Biochemist: The target is a response regulatory domain-containing protein from Sporomusa.

Target sequence: MNILLVDDDAGSLLGMKFAIEMMGYTCDDCLSPLEAIEKYFPERHDVAVIDYQMPGLNGFEVLQKMRIKNPALKAIIISGCINIKAETEGQPYILLKKPLGDDFFQALKEIEISSMQAGTTLRENVE

Starting minibinder: MSEIEILLEILKKISNGKSKDSRIKDYASRLLDVFKTYEKRGVTDDQLEFAKFLLKKVKEMAN

Structure prediction before any mutation:
């Protein structure tokens, strides 16, 4: 599984990249929304992991632009703030709150194995 | 001694330790590089908490 990782903070990228690689996945990292939109290839990237608060475009806006190329792109949005609107127009994503922990590992495993479990609220666009 | 410096000492011991599993030594060495970068640049509280969680994961694999 190959992850496209997007965060404007290089320190956050280092930690997340280490975690992704320790799980046995591969990833490409990006320091900006523009770099992420340019690097994204549907045939290469299975999952996007996107920080919400970035200069220029927020993580949701980046996801929307990537989903032009692949409407079924699976995504994790990471935020320090829990008050962001998690609803999308029928396009799901996983929301994780900083600081990250085991929830980051579980979200990636869930995407790799399956996209949905029985509980109805867990598959909507909230953590 | 800062919390990052304490964590660096733990990682150095794992990286140079008697573990027979070269993957554990490799993970510890790579995480050490992450912590060294954090020491130089500064670290946010969220970054530090995730890094501490990652160290816990590496230690669990070493045992």
């Amino acid at each position: 599984m190959n992850i496209l990782l997007v965060d404007d903070d290089a320190g956050s990228l280092l930690g997340m990249k280490f975690a992704i690689e320790m799980m046995g996945y591969t990833c490409d990292d990006c320091l900006s929304p523009l770099e992420a939109i340019e690097k994204y290839f549907p045939e290469r990237h299975d999952v996007a992991v996107i920080d919400y608060q970035m200069p220029g475009l927020n993580g949701f806006e980046v996801l929307q632009k990537m989903r032009i190329k692949n409407p079924a792109l699976k995504a994790i949005i990471i935020s320090g703030c829990i008050n962001i609107k998690a609803e999308t127009e029928g396009q799901p994503y996983i929301l994780l709150k900083k600081p990250l922990g085991d929830d980051f590992f579980q979200a990636l495993k869930e995407i790799e194995i399956s996209s949905m479990q029985a509980g109805t609220t867990l598959r909507e666009n909230v953590e | 001694m800062s919390e990052i410096e304490i964590l660096l000492e733990i990682l150095k011991k794992i990286s140079n330790g008697k573990s027979k599993d070269s993957r554990i030594k490799d993970y510890a060495s790579r995480l050490l590089d992450v912590f060294k970068t954090y020491e130089k640049r500064g670290v946010t509280d969220d970054q530090l908490e995730f890094a501490k969680f990652l160290l816990k994961k590496v230690k669990e694999m070493a045992n």

Structural biologist: Every structure and binding outcome here is a computational prediction, with no assay behind it.

Biochemist: Binder R30, on helix 2, touches target F18 and pairs with E21. Binder F50, on helix 3, nestles among target G15, M16, A19, L100, G101 and F104. Does R30Q/F50M improve binding?

Structural biologist: No, predicted binding is far worse, so the start remains the working design. No reliable complex emerges. Flexible methionine may replace the ring poorly, but either edit could be responsible.

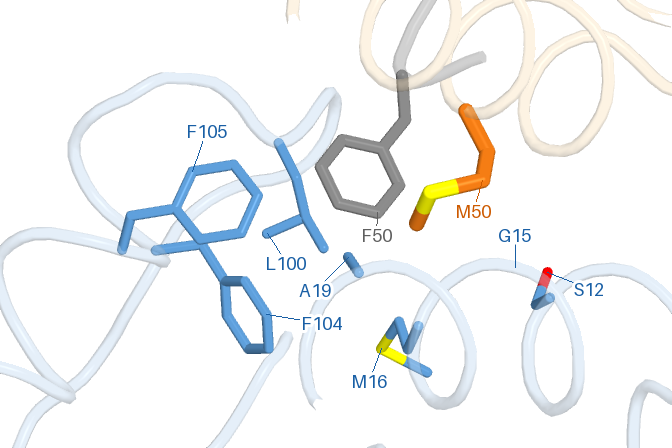
F50M, with the old side chain gray, the new one orange, and target residues including M16, L100 and F104 blue. Each close-up shows one of several predicted models, with close polar atoms joined by dashes; some don't hold up in repeat predictions, and the text doesn't count them.

Biochemist: E49D/F50R replaces that ring again and shortens its neighbor, which touches target P99. Is binding unchanged?

Structural biologist: No, predicted binding drops sharply, with no dependable placement. Burying arginine's charge in a greasy pocket is a plausible cause, though E49D may contribute.

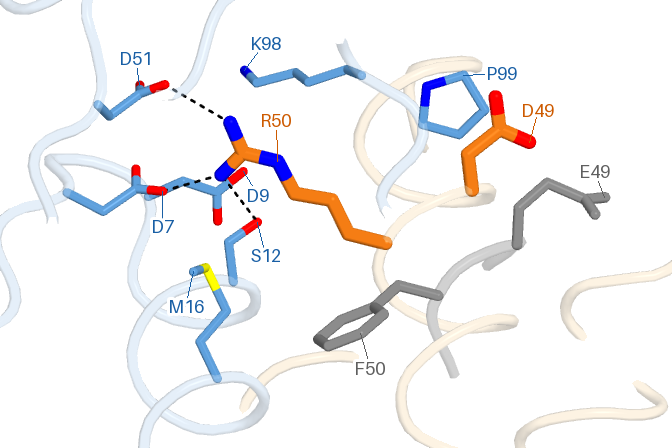
E49D/F50R near target residues including D9, M16, K98 and P99.

Biochemist: Binder V34, on helix 2, rests against target L14. Following V34I, how does the candidate compare?

Structural biologist: It is predicted to bind better and becomes the working design. Isoleucine keeps target L14 and reaches F18, which binder Y27 now also touches. The extra carbon probably fills a hydrophobic gap.

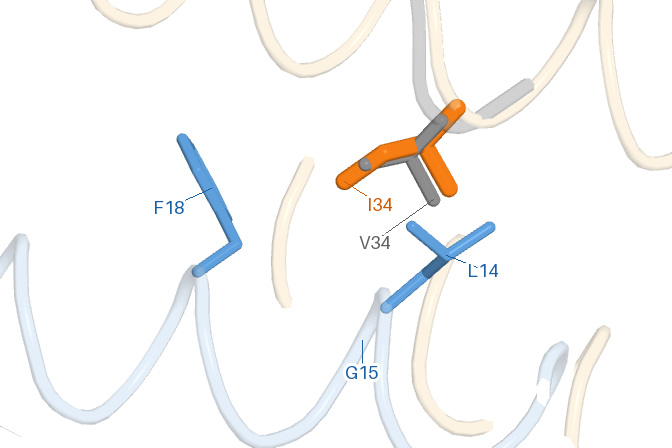
V34I beside target L14, G15 and F18.

Biochemist: I'm curious whether I14L/Y27L/R30E holds the target more firmly. Binder I14, on helix 1, has no steady contact. On helix 2, Y27 touches target F18 and M22, and R30 meets target F18 and E21.

Structural biologist: No, the modelled grip is similar, so the edits are dropped. Binder L14 stays uninvolved, L27 keeps tyrosine's partners, and R23 gains a hydrogen bond to target M22's backbone. Binder E30 retains target F18 but sits near the like-charged E21. Gains and losses may cancel.

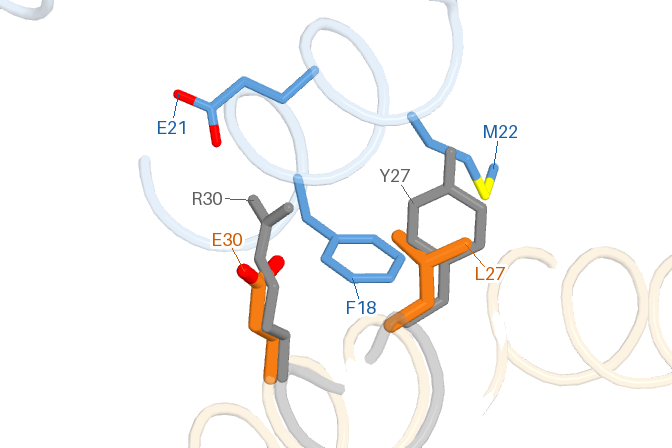
Y27L/R30E beside target F18, E21 and M22.

Biochemist: Does R30Q/L31R/L54F strengthen binding? Besides binder R30, it replaces L31, against target F18, and helix 3's L54, against target G15, F18, A19 and F105.

Structural biologist: No, computed binding is much weaker, and the arrangement is uncertain. Arginine may bring charge into a nonpolar patch, or phenylalanine may crowd it.

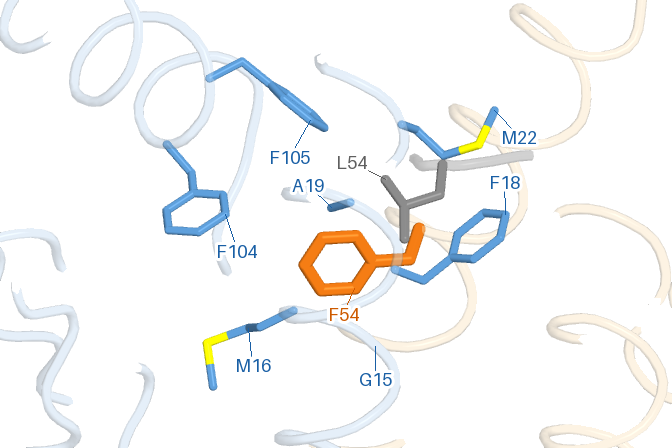
L54F among target residues including G15, F18, A19 and F105.

Biochemist: Does Y38F/Q47H/F50L leave binding unchanged? Binder Y38, on helix 2, hydrogen-bonds to target G11's backbone. On helix 3, Q47 bonds to target D9 and S12, and F50 fills the pocket.

Structural biologist: No, predicted binding goes down. Binder F38 lacks the bonding hydroxyl, H47 bonds only to target D9, and L50 reaches only target S12 and G15. Binder R41 also loses its salt bridge to target D9. Both shallower packing and lost polar contacts probably matter.

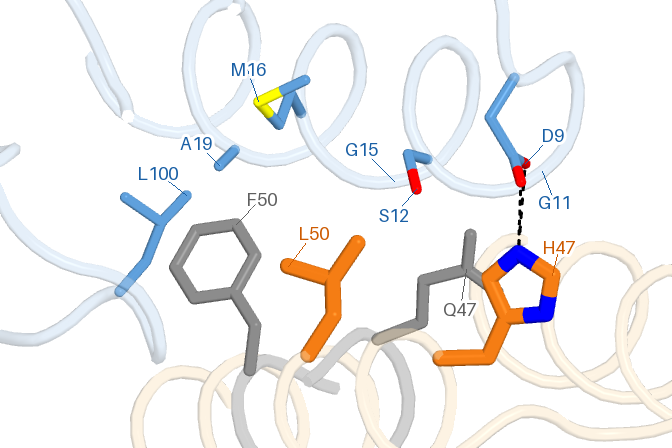
Q47H/F50L near target residues including D9, S12, G15 and M16.

Biochemist: Binder I34 touches target L14 and F18. How does I34H compare with the working design?

Structural biologist: It is predicted to bind far worse. Histidine touches target G11 instead, while binder R30 and T37 lose their packing against target F18 and L14, respectively. A polar ring seems ill-suited to this hydrophobic spot.

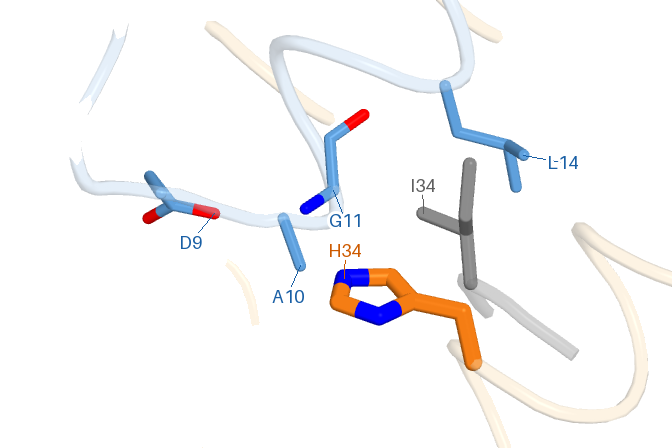
I34H near target D9, A10, G11 and L14, with the old binder laid onto the new pose.

Biochemist: Is the target held more firmly with R41E/Q47D/L54V? Binder R41, on helix 2, and Q47 both engage target D9, while L54 lies against the patch around target F18.

Structural biologist: No, far less firmly in the prediction, with no trustworthy geometry. The new acids may repel target D9, and valine may leave a cavity.

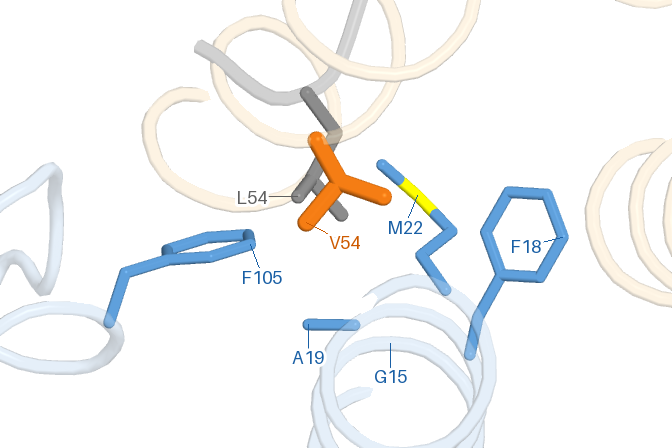
L54V beside target G15, F18, A19, M22 and F105.

Biochemist: Does Q47R/L54F/K57V help? It changes binder Q47 and L54 again, plus helix 3's K57, which pairs with target D102.

Structural biologist: No, expected binding falls steeply, and the new contacts are unclear. Crowding by the larger side chains is possible, but these edits cannot be disentangled.

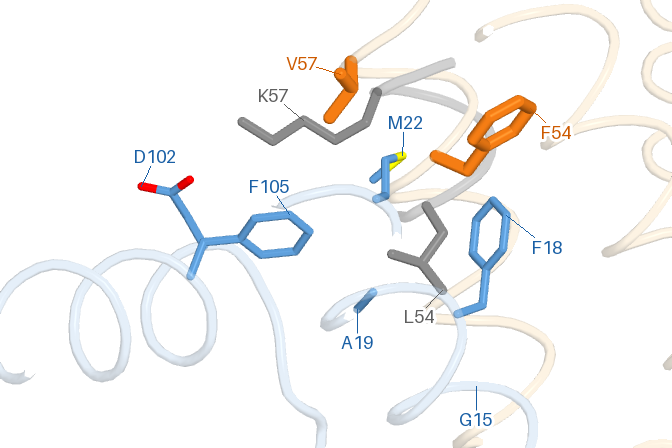
L54F/K57V laid onto the earlier design's pose, near target residues including F18, D102 and F105.

Biochemist: Is binding unchanged by L8I/Y27L/K57R? Binder L8, on helix 1, has no lasting contact, Y27 touches target F18 and M22, and K57 pairs with target D102.

Structural biologist: No, predicted binding rises, making this the working design. Binder I8 stays uninvolved, L27 keeps both partners, and R57 keeps the bridge while adding target F105. Binder R23 bonds to target M22's backbone, though R41 loses target D9. The added packing may help, but no edit is isolated.

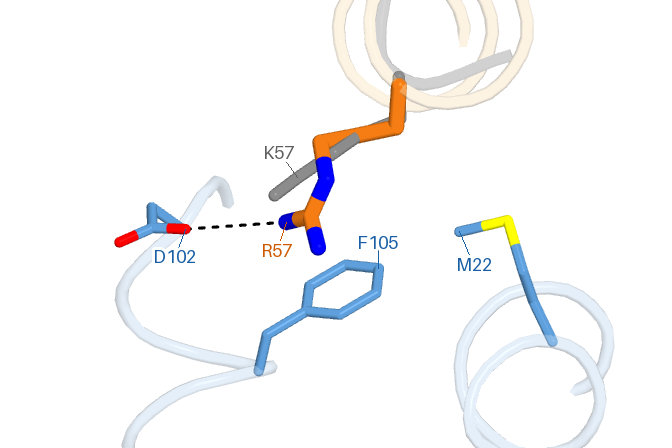
K57R beside target M22, D102 and F105.

Biochemist: Binder G17 sits in a loop without a regular target partner. How does G17M compare?

Structural biologist: Modelled binding is comparable, so it isn't kept. Methionine finds no partner either. Binder R23's backbone bond disappears, suggesting it matters little.

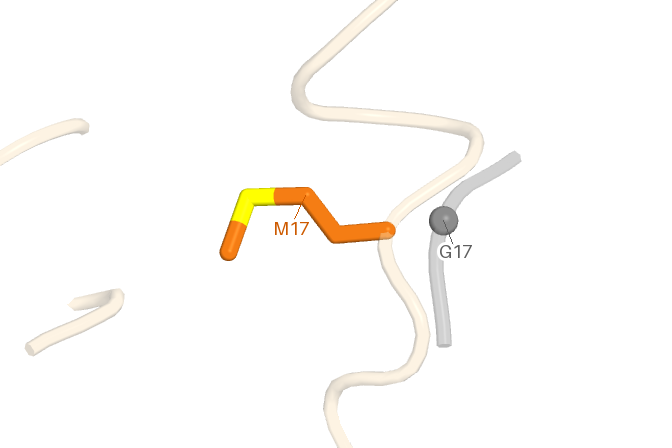
G17M, with no target residue close enough to draw.

Biochemist: I wonder whether R57H tightens the hold, given that arginine contacts target D102 and F105.

Structural biologist: No, the predicted hold is about as firm, and arginine stays. Histidine loses the salt bridge but lies against target M22 and F105, so packing may compensate for charge.

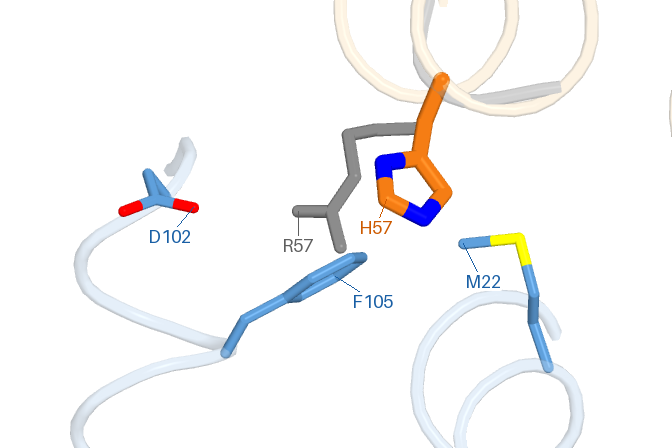
R57H beside target M22, D102 and F105.

Biochemist: Does L27Q/L54G improve binding? Both leucines touch the hydrophobic patch around target F18.

Structural biologist: No, computed binding is far poorer, without a credible docked arrangement. Glycine removes a packing side chain and may loosen helix 3, while glutamine adds polarity.

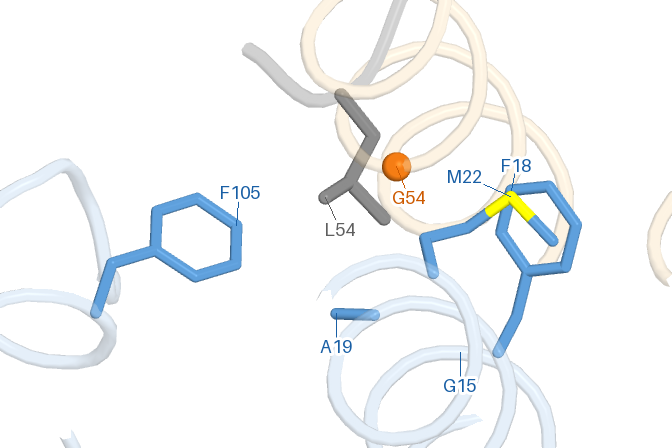
L54G beside target G15, F18, A19, M22 and F105.

Biochemist: Binder R30 meets target F18 and E21, and I34 meets target L14 and F18. Does R30N/I34L leave binding unchanged?

Structural biologist: Yes, essentially, in the prediction, and neither edit is kept. Binder N30 retains target F18, and L34 touches target L14 and G15. The bridge to target E21 looks dispensable, and another aliphatic residue seems acceptable at 34.

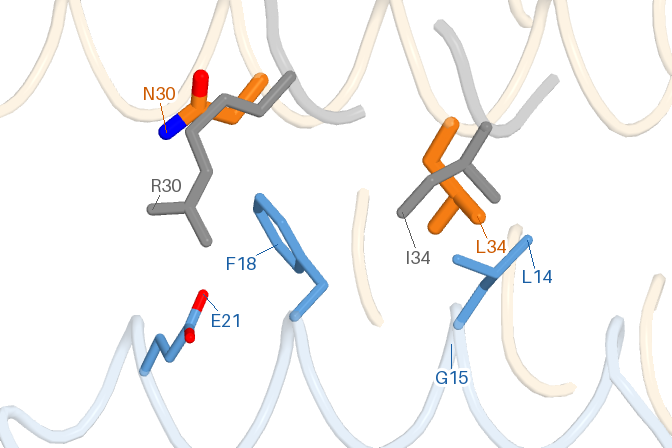
R30N/I34L beside target L14, G15, F18 and E21.

Biochemist: Binder L27 touches target F18 and M22, while helix 3's F53 covers target G101, D102 and F105. Following L27I/F53V, how does binding compare?

Structural biologist: It is predicted to be better, and both edits carry forward. Binder I27 keeps only target F18, and V53 only target G101. However, binder Y38 gains a bond to target G15's backbone, R41 regains target D9, and F50 trades target G101 for F105. Less bulk at 53 may let the helices settle better.

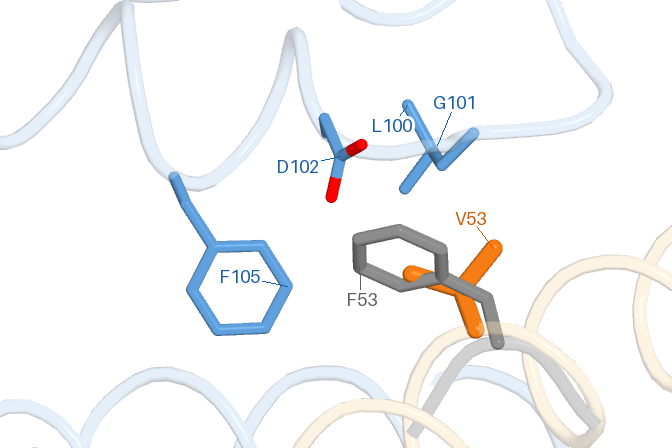
F53V beside target L100, G101, D102 and F105.

Biochemist: Binder K56, on helix 3, has no consistent target contact. Does K56R give a firmer grip?

Structural biologist: No, the expected grip is similar, so lysine stays. Arginine pairs with target D102, but competition from water may limit the benefit.

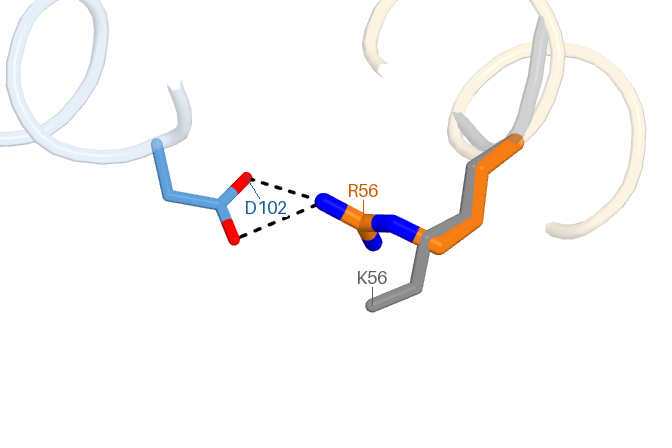
K56R beside target D102.

Biochemist: Does D21S/I27L/D33R bind better? Binder I27 touches target F18, while the aspartates, in a loop and helix 2, lack steady partners.

Structural biologist: No, predicted binding stays about level, and the working design stands. Binder S21 and R33 remain uninvolved. Binder L27 and R23 pick up target M22, perhaps offsetting Y38's lost bond to target G15 and R41's lost bridge.

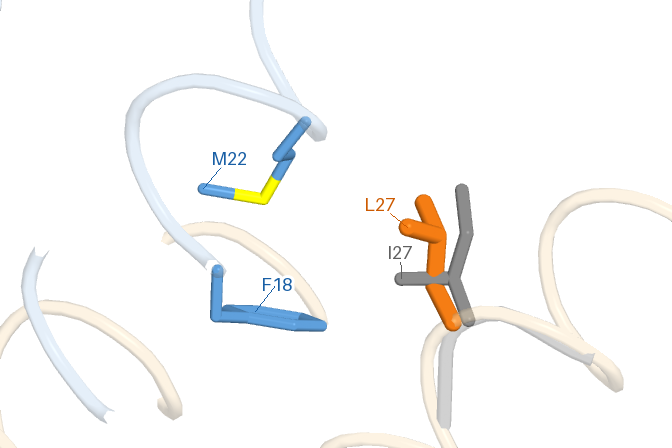
I27L beside target F18 and M22.

Biochemist: Does E9Q/D26E leave binding unchanged? These binder residues, on helices 1 and 2, make no persistent target contact.

Structural biologist: Yes, computed binding is much the same, probably because neither replacement engages the target. Neither is adopted.

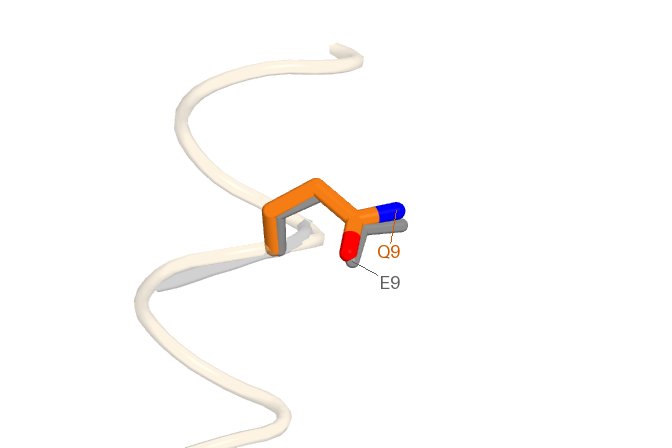
E9Q, with no target residue near enough to draw.

Biochemist: With I27L alone, changing a binder contact with target F18, how does the candidate compare?

Structural biologist: It is predicted to bind comparably, so isoleucine stays, although leucine adds target M22. Since this reverses L27I, the earlier gain from L27I/F53V probably comes from F53V.

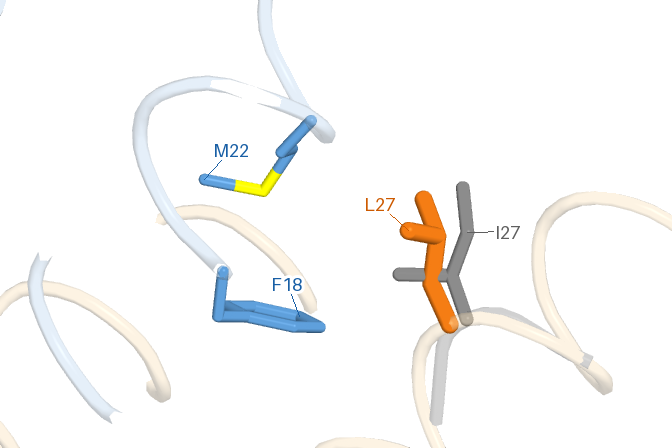
I27L alongside target F18 and M22.

Biochemist: Which design is best overall?

Structural biologist: The one carrying L8I/Y27I/V34I/F53V/K57R. It has a confidently modelled interface and is predicted to bind far better than the start.

Final sequence: MSEIEILIEILKKISNGKSKDSRIKDIASRLLDIFKTYEKRGVTDDQLEFAKVLLKRVKEMAN

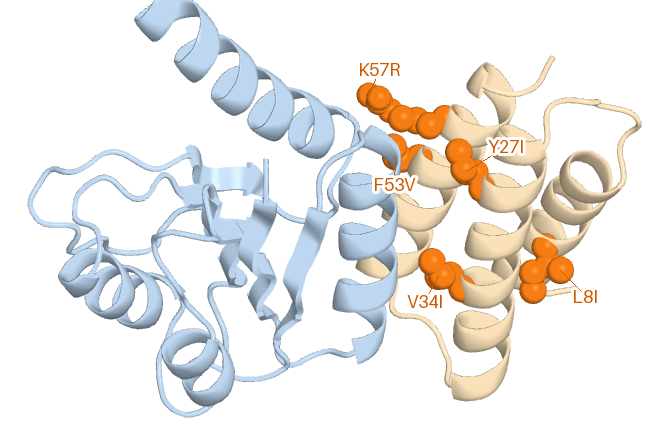
The whole final complex, with the target pale blue, the binder pale orange, and side chains that differ from the start as orange spheres.

Biochemist: What does this target want from a binder?

Structural biologist: The predictions favor a hydrophobic face on binder helices 2 and 3. Binder F50 fills the pocket lined by target M16, L100 and F104, with binder L54 alongside. Aliphatic residues at binder 27, 31, 34 and 58 surround target F18. Size matters in both directions: isoleucine outdoes valine at 34, while valine appears preferable to phenylalanine at 53.

At the rim, the favored design uses binder Y38 to bond to the target backbone, Q47 to engage target D9 and S12, and R41 to pair with target D9. Binder 57 suits a side chain that reaches target F105, whereas the salt bridges from binder 30 and 57 look replaceable.

The predictions argue against polar or charged residues in the hydrophobic face, acids facing target D9, and replacing binder F50 or L54, although most of those warnings come from combined edits.